Replacements in an antibody Fv against a GTP-binding protein from Pseudomonadota

Target sequence: MESVFIAGSITIKSLPSLFVEKLDSLIAANLAVVIGDANGVDRAVQSILDDRGAANVTVFCSGKVPRNNLGNWPVKEIYSTAEPGTKAFFTAKDMAMAETAELGLMLWDAKSTGTLSNVIELTRRGKKTVVFVNKMDAFTIIRGVQDLQNLLKVMSDGALDQAEKKIGLSAALRKLTQQQAGFSF

Starting heavy (HC) and light (LC) variable domains, each numbered sequentially (residues without a chain label are the target's): VH: QVQLVESGGGVVQPGRSLRLSCAASGFTFSNYSMHWVRQAPGKGLEWVALIGLYGSNKYYADSVKGRFTISRDNSKNTVYLQVNTLRAEDTALYYCARNIDFLSSAFGYHMDYWGQGTLVTVSS VL: QSVLTQPPSVSAAPGQMVTISCSGSSSDYFYDLASWYQHLPGTAPKLLIYDADERPSGIPDRFSGSKSGTSVTLGITGLQTGDEADYYCGTFDSSSRSYVFGGGTKLTVL

In silico complex, binder last:
Amino acid sequence: MESVFIAGSITIKSLPSLFVEKLDSLIAANLAVVIGDANGVDRAVQSILDDRGAANVTVFCSGKVPRNNLGNWPVKEIYSTAEPGTKAFFTAKDMAMAETAELGLMLWDAKSTGTLSNVIELTRRGKKTVVFVNKMDAFTIIRGVQDLQNLLKVMSDGALDQAEKKIGLSAALRKLTQQQAGFSF
Amino acid sequence: QVQLVESGGGVVQPGRSLRLSCAASGFTFSNYSMHWVRQAPGKGLEWVALIGLYGSNKYYADSVKGRFTISRDNSKNTVYLQVNTLRAEDTALYYCARNIDFLSSAFGYHMDYWGQGTLVTVSS
Amino acid sequence: QSVLTQPPSVSAAPGQMVTISCSGSSSDYFYDLASWYQHLPGTAPKLLIYDADERPSGIPDRFSGSKSGTSVTLGITGLQTGDEADYYCGTFDSSSRSYVFGGGTKLTVL
């Protein structure tokens, strides 16, 4: 494994000590980091990467100028055929990161649908995702649809309703279950 | 070849202190988190402490909190365990162990190499 | 606080198969990051399985791990007399910031 897509909930402003411990380990291994330009987890992780002098980092942004690039790392500009400013336009960045990296690392508030969408997309691509669930203060590994279904049990009914509205969670899970049942050898 | 060599054990009276050391070789010590684990006579394994790469993240078992201190010196490839206010139940073989590398397990804590241990005996 | 429960002993004849279970309380959420260790008398413990079902380099595929709910299982097929040892599961409980071993299982090969 040579690259990791790091992302998380925009509502999380400070990183748990266990998450920072694992960031220190991946920096020591010189793993290639693929990260977005958002506030929240993206910015907090960028701050740690910069403080540690990490060089093997690429910042992805929608369009020309990243919102955050604290370590002045190389930028991957993502342009979408979707209209600028739309949800589909910003989703193109996340899809490009999920395609580029071999592994996912997510810090999740058990609510945000953007982070959940990243986990679903990496699972669809057959890529491991490690999720730190902030309210549970714990890591878990998502390798397939069963692990993802177990992860969803930490969500409140309100969070599940929002995920259904925003990303069509039931349909996404059904599609993923079909894919993995047919090709699970 | 990875090697971990513990030292500093001995026979001590209750209430006294010891400093255990673990000398590491055969790998880039500063890239690895390190553990102490102990085994009392006739008992199972009991985890004692963990220290992160930079020495600032430290975690302890409840049974030793406030009495034991883990530390490391990356310039000497050595991890330490200061064991204070020793009790009879602290009698054990103390192992040093390396946490698995990130490329093998991104986010697990797994002890992939162990030393042979140093014996601490707390007796009157 | 997590407690990992293992049977105290298991036995089987050479060539047979055993499983060793390791379970926590029903409130434990994630065993994805569990380990299995083999402890032969007079030696240091040895990592057999990490991340619930991964084998380190050099561990034969007759050792296997699996997970279900709050439980993990070590499977050993083709038992050999050299497999006679104590076996421990372990996991890091991030809520208590502590690593926890199970009580251990003594495997006897008859």

All structures and binding effects described here came from computational prediction rather than measurement.

1. The mutant carrying LC D32Y and LC S94G was predicted to bind far less tightly than the parent sequence, here the starting design. In CDR-L1, LC D32 had sat near the like-charged D147. In CDR-L3, LC S94 had hydrogen-bonded to the backbone of D137 and rested against A138. The mutant could not be placed reliably on the target, so any relief from charge repulsion was apparently outweighed.

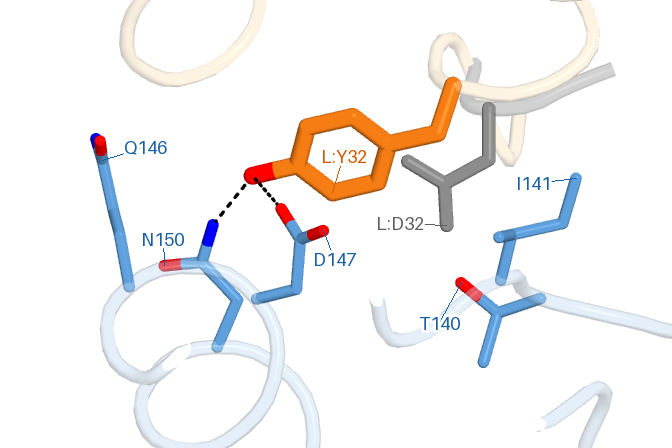
LC D32Y near target T140, I141 and D147, with the old side chain gray, the new one orange and target residues blue. Throughout, dashed lines are the polar contacts of just the one model drawn; only those that persist from model to model count as bonds in the text.

2. HC Y59I with LC D32S likely made a much looser binder. HC Y59, in CDR-H2, had hydrogen-bonded to S17 and leaned on L18, and isoleucine lacks both its hydroxyl and its reach. No dependable complex emerged. Removing the LC D32 charge had again brought no visible benefit, although the accompanying replacement could have been responsible each time.

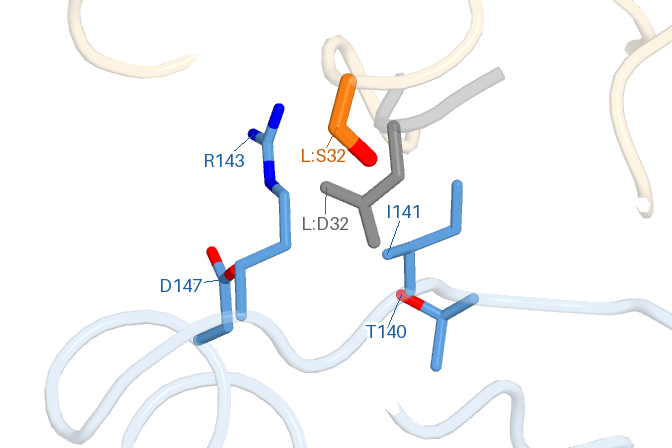
LC D32S with target T140, I141, R143 and D147.

3. HC G52A, HC Y54R and LC D28Y together were likely beneficial for binding, and this mutant became the parent sequence. In CDR-H2, the added methyl of HC A52 packed against E21, which glycine had only grazed. HC R54 kept the tyrosine's contacts with D24 and R52, placing a positive charge near both an acid and another arginine. LC Y28 reached V154, whereas the aspartate had had no stable partner. Hydrogen bonds from HC S33, HC Y59 and HC G108 disappeared, so added packing may have compensated, but no one replacement could be credited.

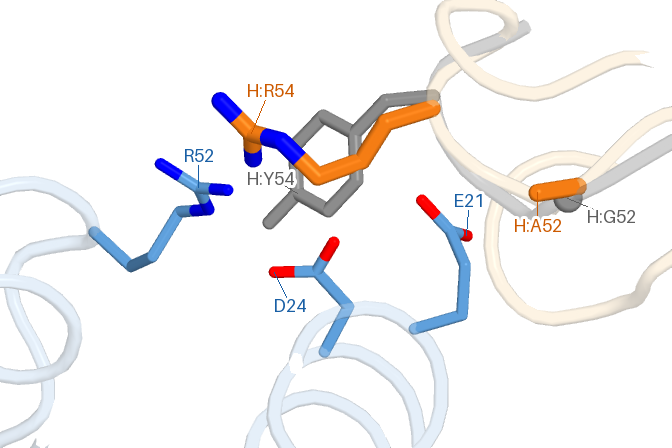
HC Y54R and HC G52A with target E21, D24 and R52.

4. Introducing HC F102P increased the predicted affinity, and the proline was carried forward. In CDR-H3, the phenylalanine had covered S25, L26, A29 and L31, while the smaller proline touched only S25 and A29. Its neighbors took up the rest: HC L103 reached L31, HC F107 reached L26, and the HC G108 backbone regained its hydrogen bond to K22. Proline restricts the backbone, and may have helped the whole loop settle against this helix.

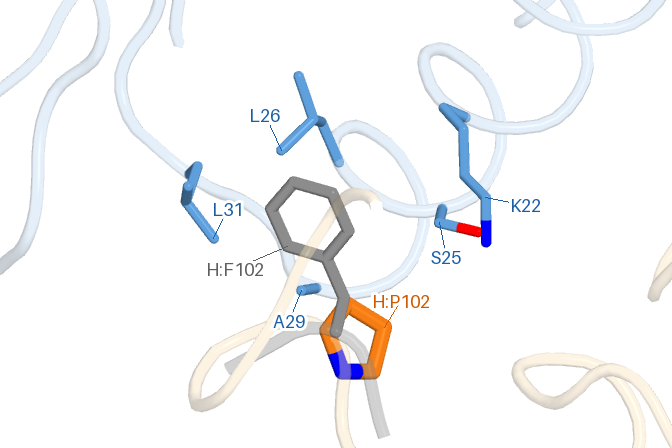
HC F102P with target K22, S25, L26, A29 and L31.

5. The likely effect of LC Y28Q, LC Y29M and LC L33Y was that binding got neither stronger nor weaker, and the parent sequence was kept. LC Y28 had by now been packing on N150 and hydrogen-bonding to its backbone, while LC Y29 lay across M136, A138 and T140. Neither new side chain held a lasting contact. LC Y33 met I141 as the leucine had. Shifted contacts around HC F107, and HC Y59 packing on L18, may have offset the losses.

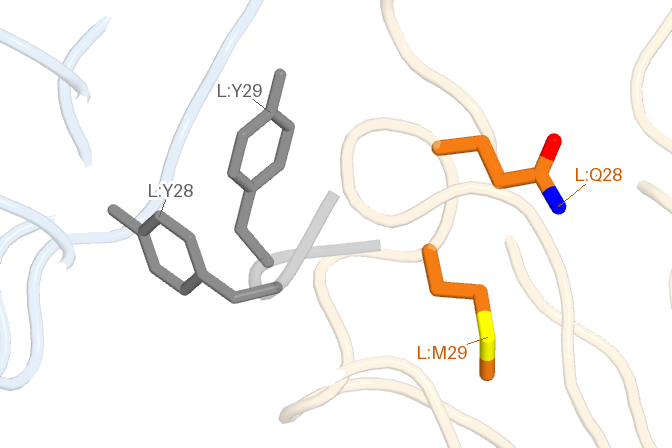
LC Y29M and LC Y28Q, with the old binder laid onto the new pose and no target residue near enough to draw.

6. Per the model, HC N31G, LC Y29K and LC S94G probably lowered affinity, so none was kept. HC N31, in CDR-H1, had packed on A28, which glycine scarcely reached. LC K29 retained only M136 from the tyrosine's patch, and LC G94 had no hydroxyl to offer the D137 backbone. Because mutant 5 had tolerated losing the LC Y29 contacts, the glycines or the new charge seemed likelier causes.

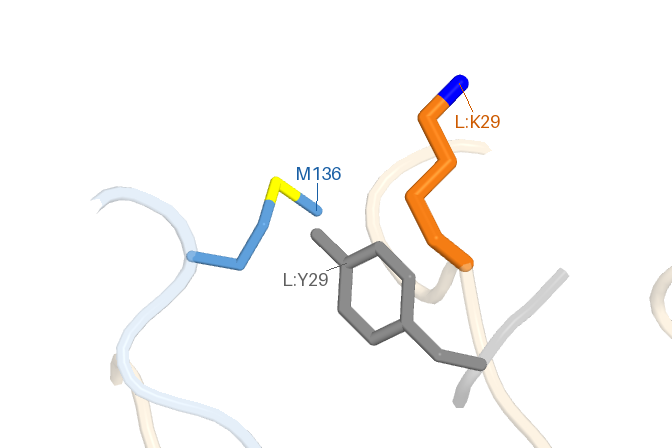
LC Y29K near target M136, with the old binder laid onto the new pose.

7. The mutant with HC P102F and LC F92P was expected to bind much less tightly than the parent sequence. HC P102 had contacted S25 and A29, and LC F92 had packed on L18. The mutant had no trustworthy pose. Since restoring HC F102 simply recreated mutant 3, which did have one, LC F92P was implicated. Proline there removed an aromatic partner for L18 and may have distorted CDR-L3.

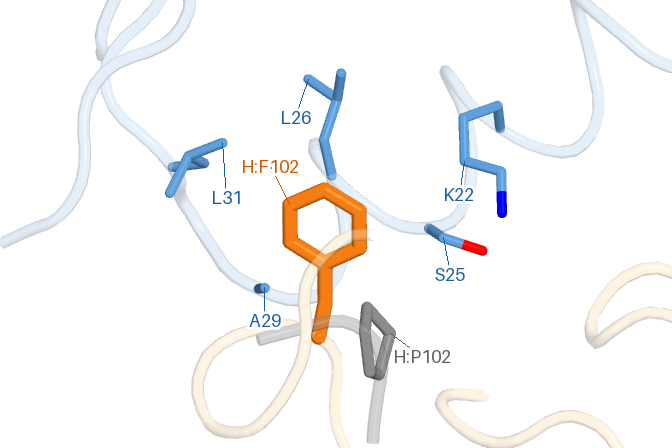
HC P102F with target K22, S25, L26, A29 and L31.

8. HC P102D, HC Y109I and LC Y28L likely loosened binding greatly. HC Y109 had packed against L18, E21 and K22 while hydrogen-bonding to E21, a dual role that isoleucine cannot fill. The mutant also put an acid where proline had met S25 and A29, and removed the hydroxyl of LC Y28. With no convincing placement on the target, these effects could not be separated.

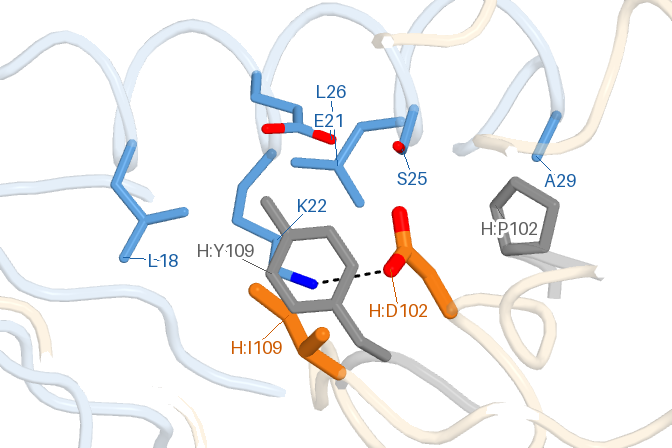
HC P102D and HC Y109I with target L18, E21, K22, S25 and A29.

9. HC L53P with HC R54L was likely very detrimental to binding. Both original residues had packed on D24, and in the parent sequence HC R54 also formed a salt bridge with it. Neither replacement stayed in contact with the target, and HC N57 lost its hydrogen bond to E21. Leucine cannot pair with an acid, and proline may have reshaped CDR-H2, which would explain the loss further along the loop.

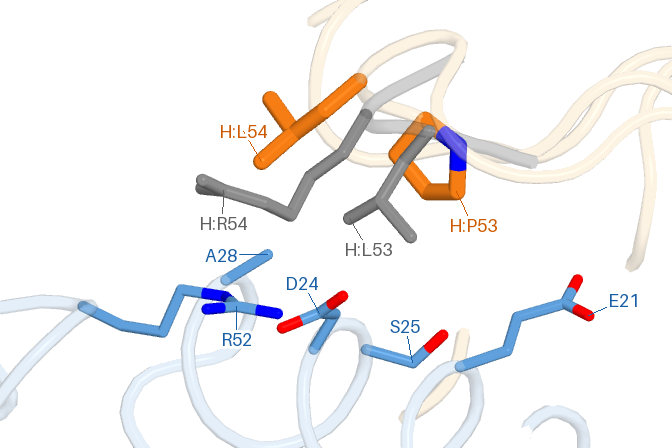
HC R54L and HC L53P with target E21, D24, S25 and R52.

10. Introducing HC L53Y and LC R97V sharply decreased the computed affinity. LC R97, in CDR-L3, had laid its long side chain against L18 and formed a salt bridge with D137. Valine is too short and nonpolar to do the same, while tyrosine may have been too bulky where HC L53 met D24. Both explanations remained tentative, as the complex could not be modelled with confidence.

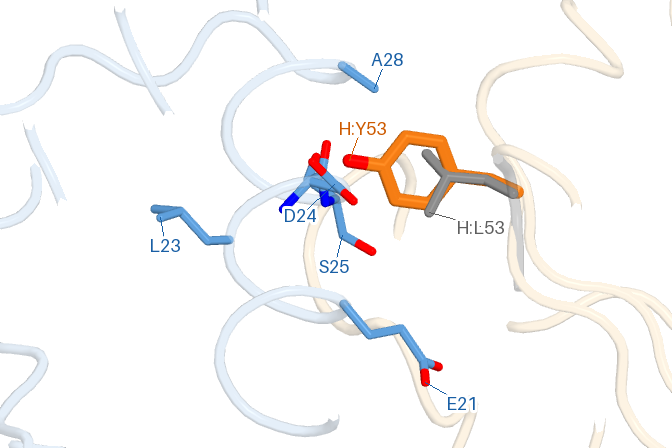
HC L53Y with target E21, D24, S25 and A28, the mutant laid onto the earlier design's pose.

11. The likely effect of HC G108R, HC Y109R and LC E54D was much weaker binding. HC R109 formed a salt bridge with E21, but gave up the tyrosine's packing on L18, E21 and K22. HC R108 lacked the glycine's backbone hydrogen bond to K22, and the shorter LC D54, in CDR-L2, lost a faint contact with K128. The salt bridge from HC R54 to D24 also vanished. A new charge pair evidently did not make up for these losses.

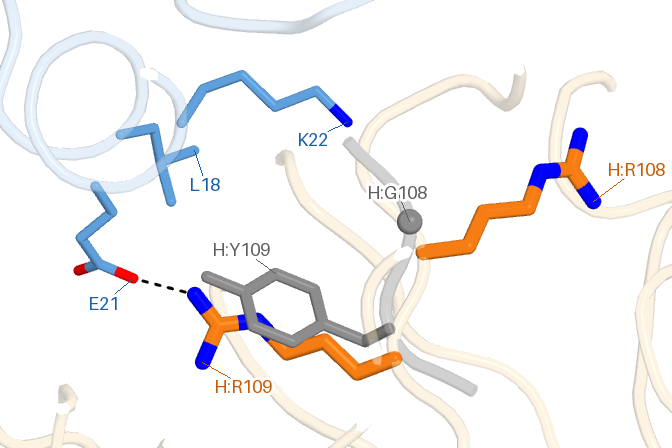
HC Y109R and HC G108R with target L18, E21 and K22.

12. According to the model, HC R54Q with LC D32F probably lowered affinity. HC Q54 lost the arginine's contacts with D24 and R52. In the parent sequence, LC D32 had been hydrogen-bonding to T140 and the backbone of I141, which a phenylalanine side chain cannot do, and LC F32 found no steady partner. LC F30 gained contacts with T140 and V154, apparently too little to compensate.

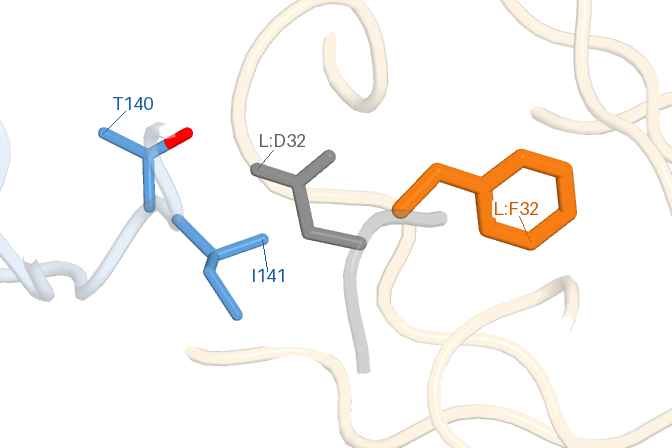
LC D32F with target T140 and I141.

13. Taken alone, LC Y29H was predicted to leave binding about as tight as in the parent sequence, which was retained. The tyrosine had spanned M136, A138 and T140, whereas the smaller, more polar histidine only brushed T140. HC F107 gained a backbone hydrogen bond to K22. This single replacement suggested that the tyrosine's packing contributed little.

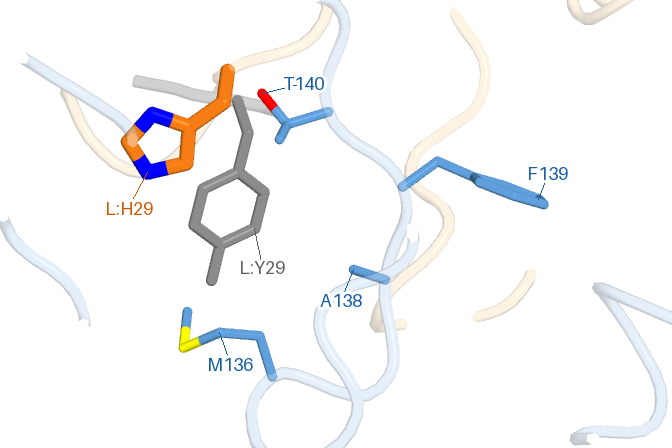
LC Y29H with target M136, A138, F139 and T140.

14. HC R54K, HC P102N and LC Y29F likely made the binder neither tighter nor looser, and were not adopted. HC K54 still packed on D24, though without the salt bridge, and HC N102 lost the proline's contacts. LC F29, lacking the hydroxyl, settled into a largely hydrophobic patch of V133, M136, F139, T140 and V154. Gains and losses may have cancelled, or each position may simply have tolerated its replacement.

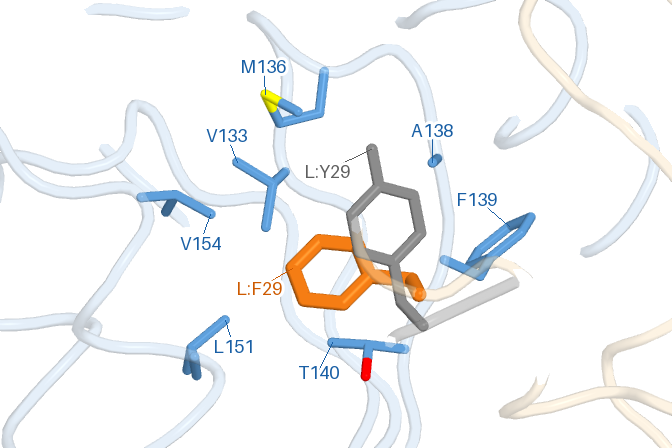
LC Y29F with target V133, M136, F139, T140 and V154.

15. HC N99Q, HC G108Y and LC L33T were likely strongly detrimental to binding. HC Q99 lost a marginal contact with K22, and HC Y108 only skimmed that lysine, to which the glycine backbone had hydrogen-bonded. The smaller, polar LC T33 no longer packed on I141. As in mutant 11, a large residue had replaced HC G108, hinting that CDR-H3 needed glycine's small size or flexibility there.

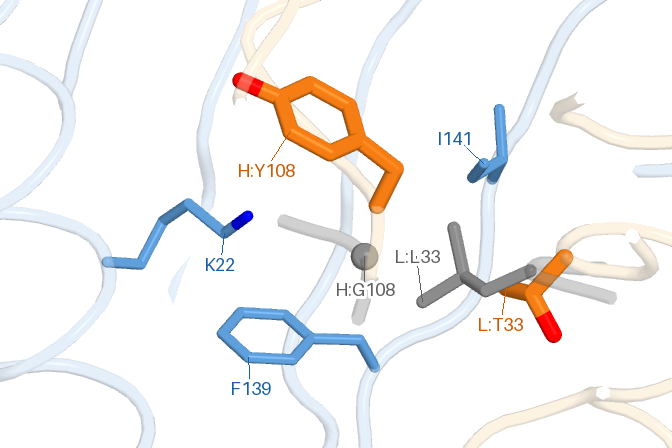
HC G108Y and LC L33T with target K22, F139 and I141.

16. Introducing HC L103K and HC S105A increased the predicted affinity, and both were kept. HC K103 still packed on A29 but no longer on L31, which HC A105 lightly touched where serine had made no stable contact. HC N57 and HC Y59 gained packing against E21, while HC R54 lost its salt bridge to D24 and HC F107 left L26. These contacts did not clearly explain the gain.

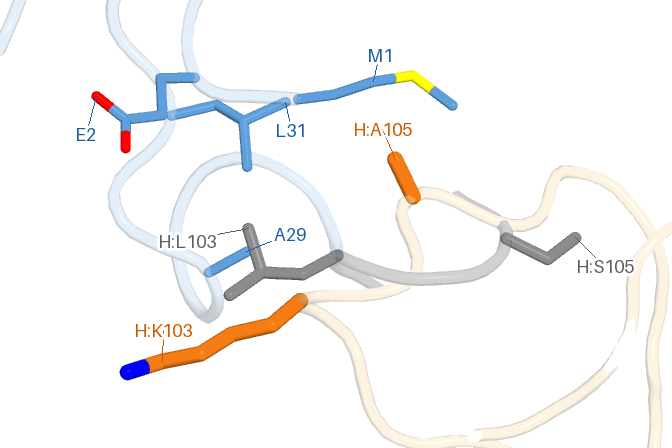
HC L103K and HC S105A with target M1, E2, A29 and L31.

Mutant 16 was the best design overall, with a confidently modelled interface and far stronger predicted binding than the start. It carried HC G52A, HC Y54R, HC F102P, HC L103K, HC S105A and LC D28Y.

Final sequence: VH: QVQLVESGGGVVQPGRSLRLSCAASGFTFSNYSMHWVRQAPGKGLEWVALIALRGSNKYYADSVKGRFTISRDNSKNTVYLQVNTLRAEDTALYYCARNIDPKSAAFGYHMDYWGQGTLVTVSS VL: QSVLTQPPSVSAAPGQMVTISCSGSSSYYFYDLASWYQHLPGTAPKLLIYDADERPSGIPDRFSGSKSGTSVTLGITGLQTGDEADYYCGTFDSSSRSYVFGGGTKLTVL

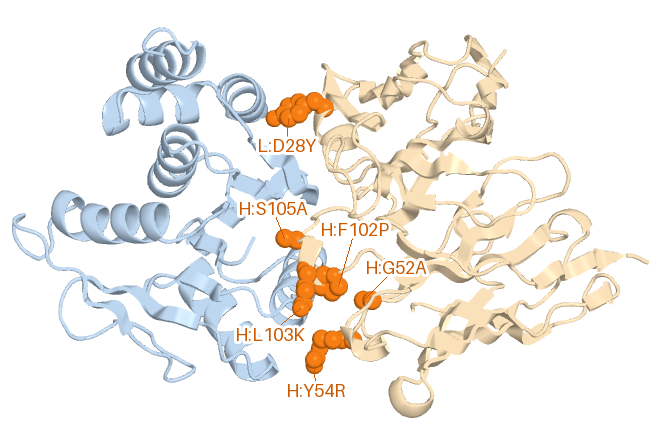
The final complex, with the target pale blue, the binder pale orange and side chains that differ from the start as orange spheres.

The predictions favored a heavy chain fitted closely to the target helix running from S17 to A29. E21 took hydrogen bonds from HC N57, HC Y59 and HC Y109, with a small alanine at HC 52 packed beside it. D24 was met by HC L53 and a long, basic residue at HC 54, although a salt bridge was not essential. In CDR-H3, proline was preferred to phenylalanine at HC 102, the only gain traced to a single replacement. The lysine and alanine at HC 103 and HC 105 were favored as a pair, and the aromatic HC F107 lay against K22 and the target's hydrophobic L103, L105 and V130.

On the light chain, the predictions favored aromatic LC F92 and long, basic LC R97 against L18, with the arginine also pairing with D137. Small polar residues, LC S94 and LC D32, supplied hydrogen bonds to D137, T140 and I141, and a sizeable hydrophobic residue at LC 33 covered I141. LC D53, LC E54 and LC K67 complemented the charges of R143, K128 and D147, while LC 28 and especially LC 29 tolerated variation. The changes to avoid, mostly judged from combined replacements, were proline at LC 92 or HC 53, bulk at HC 108, and loss of HC Y109, LC D32 or LC R97.